Client: The target is 4-vinyl reductase from Hyphomicrobiales.

Target sequence: MRPAVEIEVDGETGVWTTDGLPMLYIPRHFMLGIHDTVEQALGRERYKDLLSQSGAASAYFWCKQQAEARQLDGVDVFRHYLSRLSDRGWGQFHLENASFEHGTATIRLENSVYVLGRKTEAEQPVCYMFEGFIVGGLTYLAESKGLGFTSVTCREVQCQAQGHGFCRFEAGMTP

Starting minibinder sequence: GDDDDDDDLGSEKFNIALGAAAFILRNLPDDEADKALAKIAKKLSPRQREAFYRFVDNVREALRQ

Consultant: Nothing here is measured; every structure and outcome is a prediction.

Client: Does E12→D/L25→V/L28→A reduce the binder's hold on the target?

Consultant: No, the predicted hold becomes firmer, and this mutant becomes the template for further changes. On helix 1, the shorter D12 keeps the hydrogen bond to target H29 but no longer rests against it. Position 25 makes no lasting contact either way. In the loop, A28 gives up target L42 and only grazes target L50, while binder I24 and A36 now meet target L42 and binder E32 settles against target R46. The smaller loop residue may let the helices sit closer, though no change is isolated.

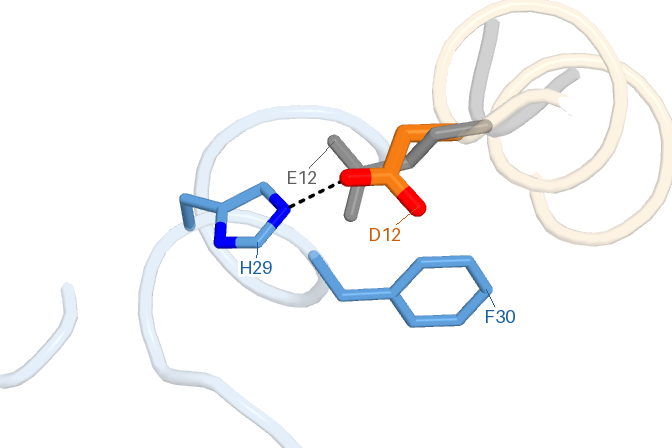
E12→D beside target H29 and F30, with the old side chain gray, the new one orange and target residues blue. Only one of the repeated predictions is pictured each time, with dashes for its possible hydrogen bonds; the text follows the consensus of the predictions, so the two can differ.

Client: How does I16→A/A28→L/I40→A change binding?

Consultant: It erodes predicted binding severely, leaving no reliable bound arrangement. In the template, I16 on helix 1 covers target F30, G33 and I34, and I40 on helix 2 lies against target T37 and A41. The alanines probably strip too much nonpolar surface from both helices, and the restored loop leucine may add to the cost.

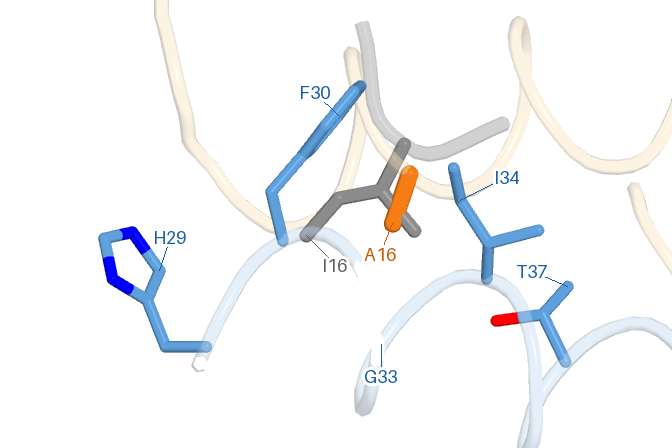
I16→A near target F30, G33 and I34.

Client: Is N15→Y/I16→Y/A36→R an improvement or a regression?

Consultant: A large predicted regression, with the binder's placement uncertain. The template's N15 and I16 both touch target F30, and its A36, on helix 2, fits against target A41 and L42. Two tyrosines and a long, charged arginine plausibly overcrowd these close contacts.

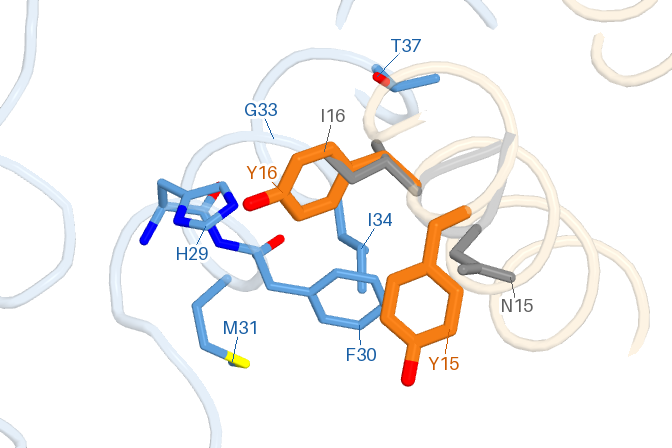
I16→Y/N15→Y laid onto the template's pose, near target F30, G33 and I34.

Client: Does I16→F/N27→Q/E32→D bind less well than the template?

Consultant: Yes, less well in the prediction. Binder F16 reaches target H29 but loses I34. On helix 1, Q27 still touches target L50; on helix 2, D32 keeps the salt bridge to target R46 but no longer lies along it. Binder A20 and P29 gain contact with target V38 and R46, respectively, while binder K39 loses its hydrogen bond to the backbone of target A41. The losses apparently outweigh the gains.

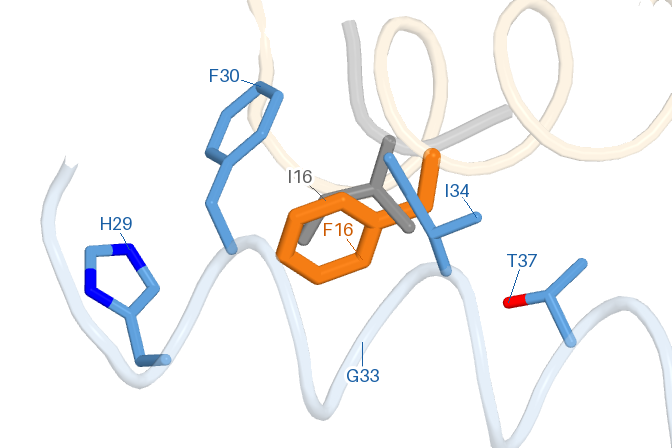
I16→F near target H29, F30, G33 and I34.

Client: How does D12→N/A20→Y/I24→Y bind compared with the template?

Consultant: It is predicted to bind far more weakly, with no trustworthy docking. On helix 1, the template's A20 faces target T37, and its I24 meets target V38 and L42. Tyrosines here could wedge the helices apart. Any effect of removing the charge beside target H29 cannot be separated out.

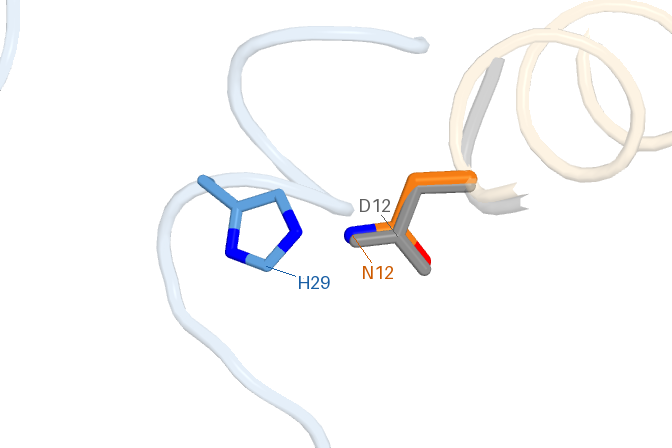
D12→N laid onto the template's pose, beside target H29.

Client: What is the binding consequence of N15→L/N27→F/A36→P?

Consultant: Decline, as modelled. Binder L15 still meets target F30, now joined by binder D12, but F27 trades target L50 for S54. Binder P36 keeps target A41 and L42, yet nearby K39 loses its hydrogen bond to the target backbone. Proline lacks the amide hydrogen a helix normally uses, so it may disturb helix 2.

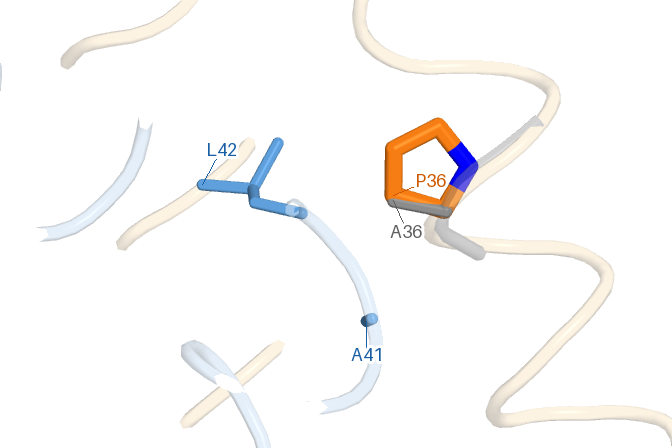
A36→P beside target A41 and L42.

Client: Does N15→K/F23→I reduce the hold on the target?

Consultant: Yes, the predicted hold is reduced. Binder K15 retains contact with target F30. The template's F23, on helix 1, nestles among target V38, Y47 and L51, whereas I23 only brushes target I34. The likely cause is that isoleucine cannot span this hydrophobic patch as the ring does.

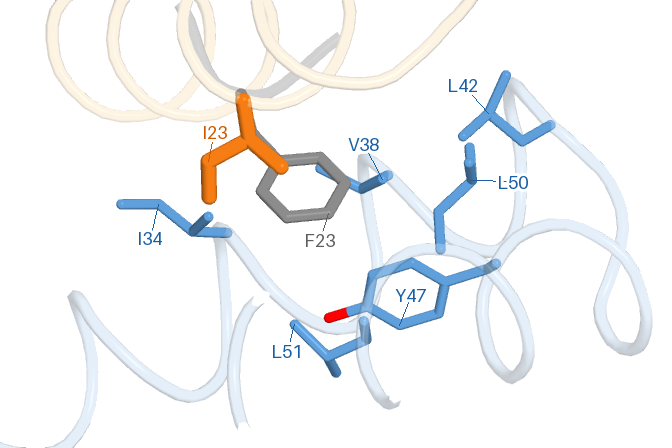
F23→I amid target I34, V38, Y47 and L51.

Client: Briefly, what does I16→E/I24→T/E32→Q do to binding?

Consultant: It sharply erodes computed binding, and no dependable complex emerges. Binder E16 would bring a charge against nonpolar target F30 and I34, T24 would offer less hydrophobic surface to target V38 and L42, and neutral Q32 cannot form a salt bridge with target R46. Any of these could contribute.

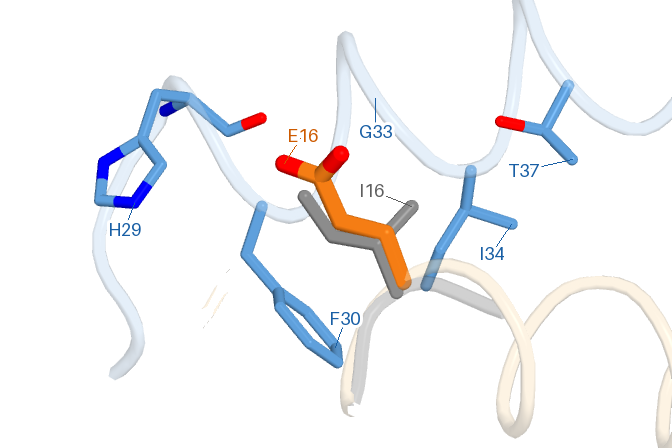
I16→E laid onto the template's pose, near target F30, G33 and I34.

Client: Is F23→L/E32→R/K39→R an improvement or a regression over the template?

Consultant: A major predicted regression, too uncertain in placement to read new contacts. The binder loses its ring at position 23, and R32 would set a positive charge against target R46, probably turning attraction into repulsion. K39→R, on helix 2 beside target A41, is chemically milder, but its share is unknown.

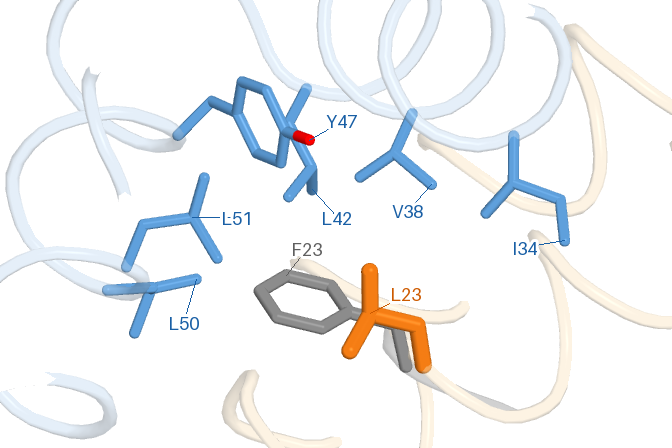
F23→L near target V38, Y47 and L51.

Client: Does N15→M/N58→D/A62→E bind less well than the template?

Consultant: No, it is predicted to bind better and becomes the new template. Binder M15 lies against target F30, as asparagine does, and binder D12 now touches that ring too. Flexible, nonpolar methionine plausibly suits an aromatic neighbor. Positions 58 and 62, on helix 3, have no persistent target contact before or after, but their added negative charge may share the credit.

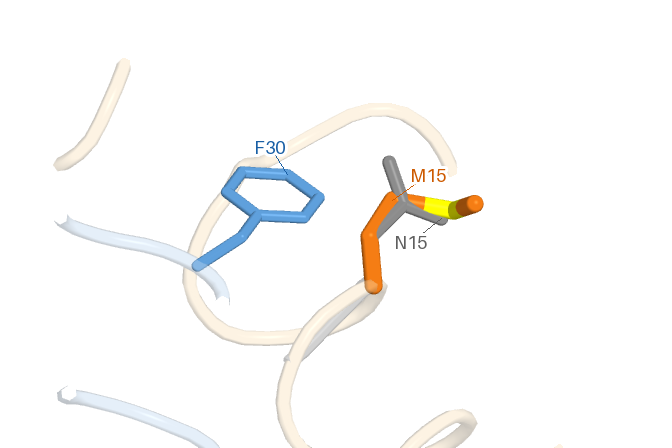
N15→M beside target F30.

Client: How does D8→S/D34→N/R54→E compare with this template?

Consultant: It is expected to bind about as well, so the template stays. These binder positions, in a loop, helix 2 and helix 3 respectively, make no sustained target contact with either set of side chains.

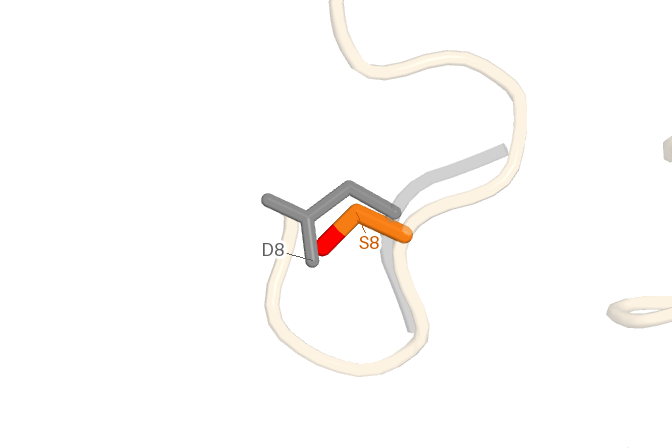
D8→S, with no target residue close enough to draw.

Client: What follows for binding from D3→A/D6→P?

Consultant: Improvement, by prediction, and both changes join the template. They sit in the binder's acidic N-terminal loop, where neither old nor new residues engage the target steadily. The contacts do not explain the gain.

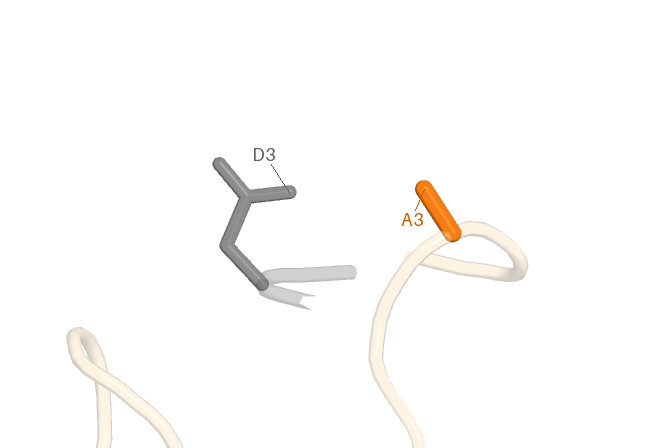
D3→A, with the old binder laid onto the new pose and no target residue close enough to draw.

Client: Does F23→T/N27→H/A36→W loosen the hold?

Consultant: Yes, the predicted hold is greatly reduced, and the binder has no clear seat. The template's F23 contacts target V38, Y47, L50 and L51, a patch that small, polar threonine is unlikely to fill. Tryptophan may also be too bulky against target A41 and L42. The part played by histidine near target L50 is unresolved.

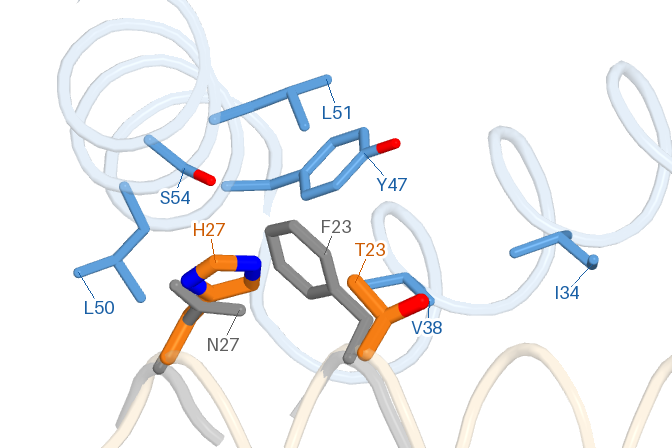
F23→T/N27→H near target V38, Y47, L50 and L51.

Client: How does I16→L/F23→Y/I24→L change binding?

Consultant: It erodes modelled binding. Binder L16 loses target I34, Y23 loses target L51, and L24 loses target V38. Binder D12 also drops its hydrogen bond to target H29, and E32 no longer nestles against target L42 and R46. Even among similar side chains, exact shape seems to matter.

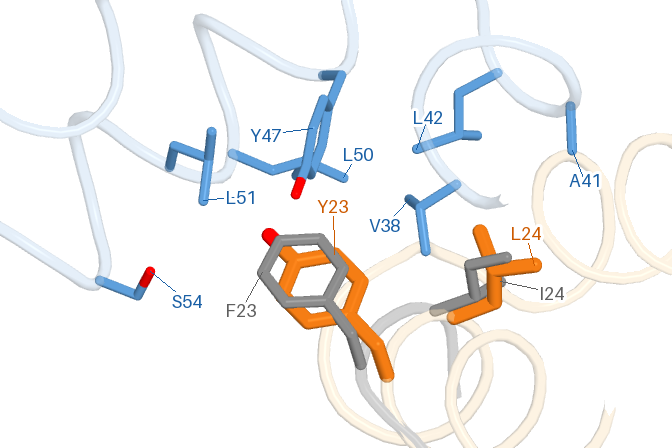
F23→Y/I24→L near target V38, L42, Y47 and L51.

Client: Is A28→L/A36→P an improvement or a regression?

Consultant: A predicted regression. Binder L28 regains target L42 and L50, and P36 keeps target A41 and L42. However, binder I24 loses target V38, and E32 loses its close fit with target L42 and R46. This roughly mirrors the first mutant, suggesting that a bulky loop residue displaces its neighbors, although the proline could also be responsible.

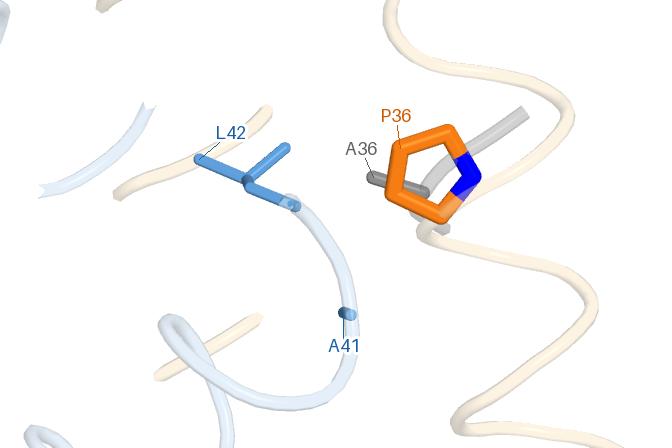
A36→P next to target A41 and L42.

Client: Does F14→G/A51→G bind less well than the template?

Consultant: No, about as well in the prediction, and the template is kept. Binder positions 14, on helix 1, and 51, on helix 3, lack stable target contacts in both versions. Glycine can loosen a helix, but no clear cost appears here.

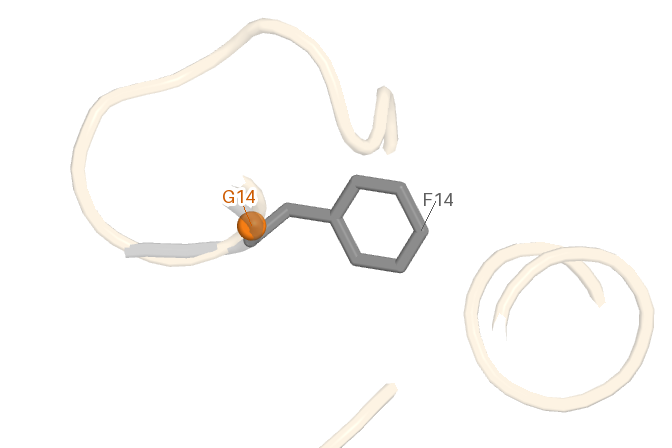
F14→G, with no target residue near enough to show.

Client: How does D12→S/F23→D/N27→D bind compared with the template?

Consultant: Far more weakly, as computed, with no credible bound position. The aspartates would put charges against the hydrophobic patch around target V38, Y47, L50 and L51, where shedding their water is probably costly. Serine may also forfeit the hydrogen bond to target H29.

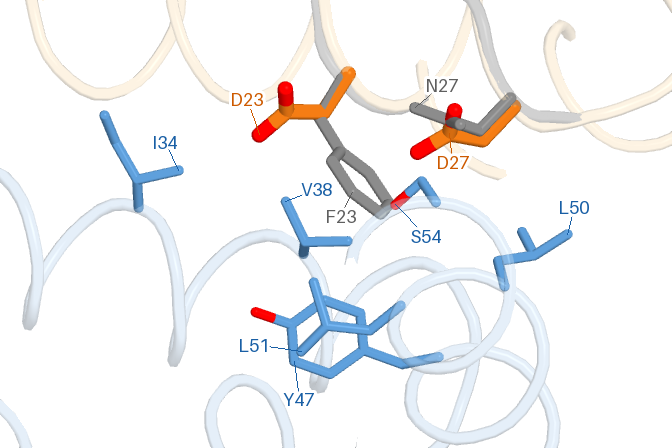
F23→D/N27→D laid onto the template's pose, near target V38, Y47, L50 and L51.

Client: What is the consequence of D12→H/I24→L/P29→T?

Consultant: Decline, in predicted binding. Binder H12 only skims target H29, without aspartate's hydrogen bond or its contact with target F30. Binder L24 keeps target V38 and L42 this time, and loop residue T29, like proline, just grazes target R46. Elsewhere, binder E32 loses target L42, and K43 on helix 2 loses its hydrogen bond to target Q40. The contacts point toward position 12 without proving it the cause.

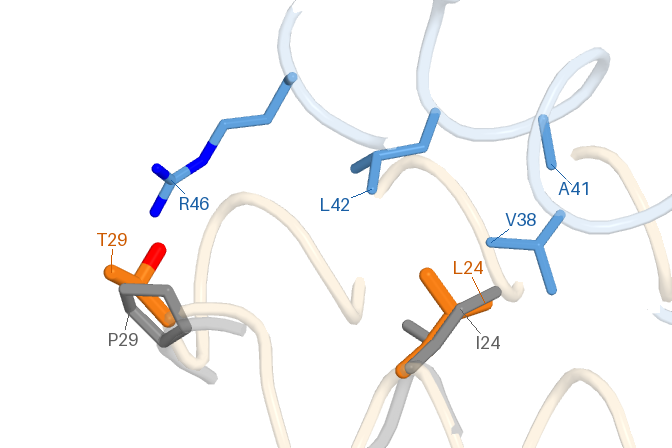
I24→L/P29→T near target V38, L42 and R46.

Client: Which design is best overall?

Consultant: The template carrying D3→A/D6→P/E12→D/N15→M/L25→V/L28→A/N58→D/A62→E. It is predicted to bind far better than the starting design, and its interface is modelled with confidence.

Final sequence: GDADDPDDLGSDKFMIALGAAAFIVRNAPDDEADKALAKIAKKLSPRQREAFYRFVDDVREELRQ

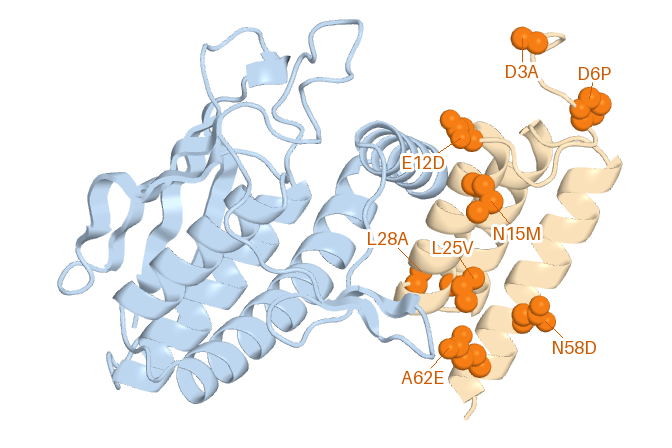
The whole final complex, with the target pale blue, the binder pale orange and side chains that differ from the start as orange spheres.

Client: What does this target want from a binder?

Consultant: The predictions favor a closely fitted nonpolar face on helix 1: M15 against target F30, I16 over target F30, G33 and I34, a small A20 at target T37, and I24 against target V38 and L42. Binder F23 fills the patch of target V38, Y47, L50 and L51, with N27 alongside. Every mutant altering I16 or F23 fares worse, though always with other changes present. On helix 2, they favor compact A36 against target A41 and L42, and I40 against target T37 and A41.

Polar contacts frame this core: binder D12 with target H29, acidic E32 with target R46, K39 with the backbone of target A41, and K43 with target Q40. A small residue at binder position 28 appears helpful.

Since the changes come in groups, individual preferences remain inferences. On that footing, the predictions argue against charges at binder positions 16 and 23, bulk at 20 and 36, proline at 36, and removing or reversing the negative charge at 32.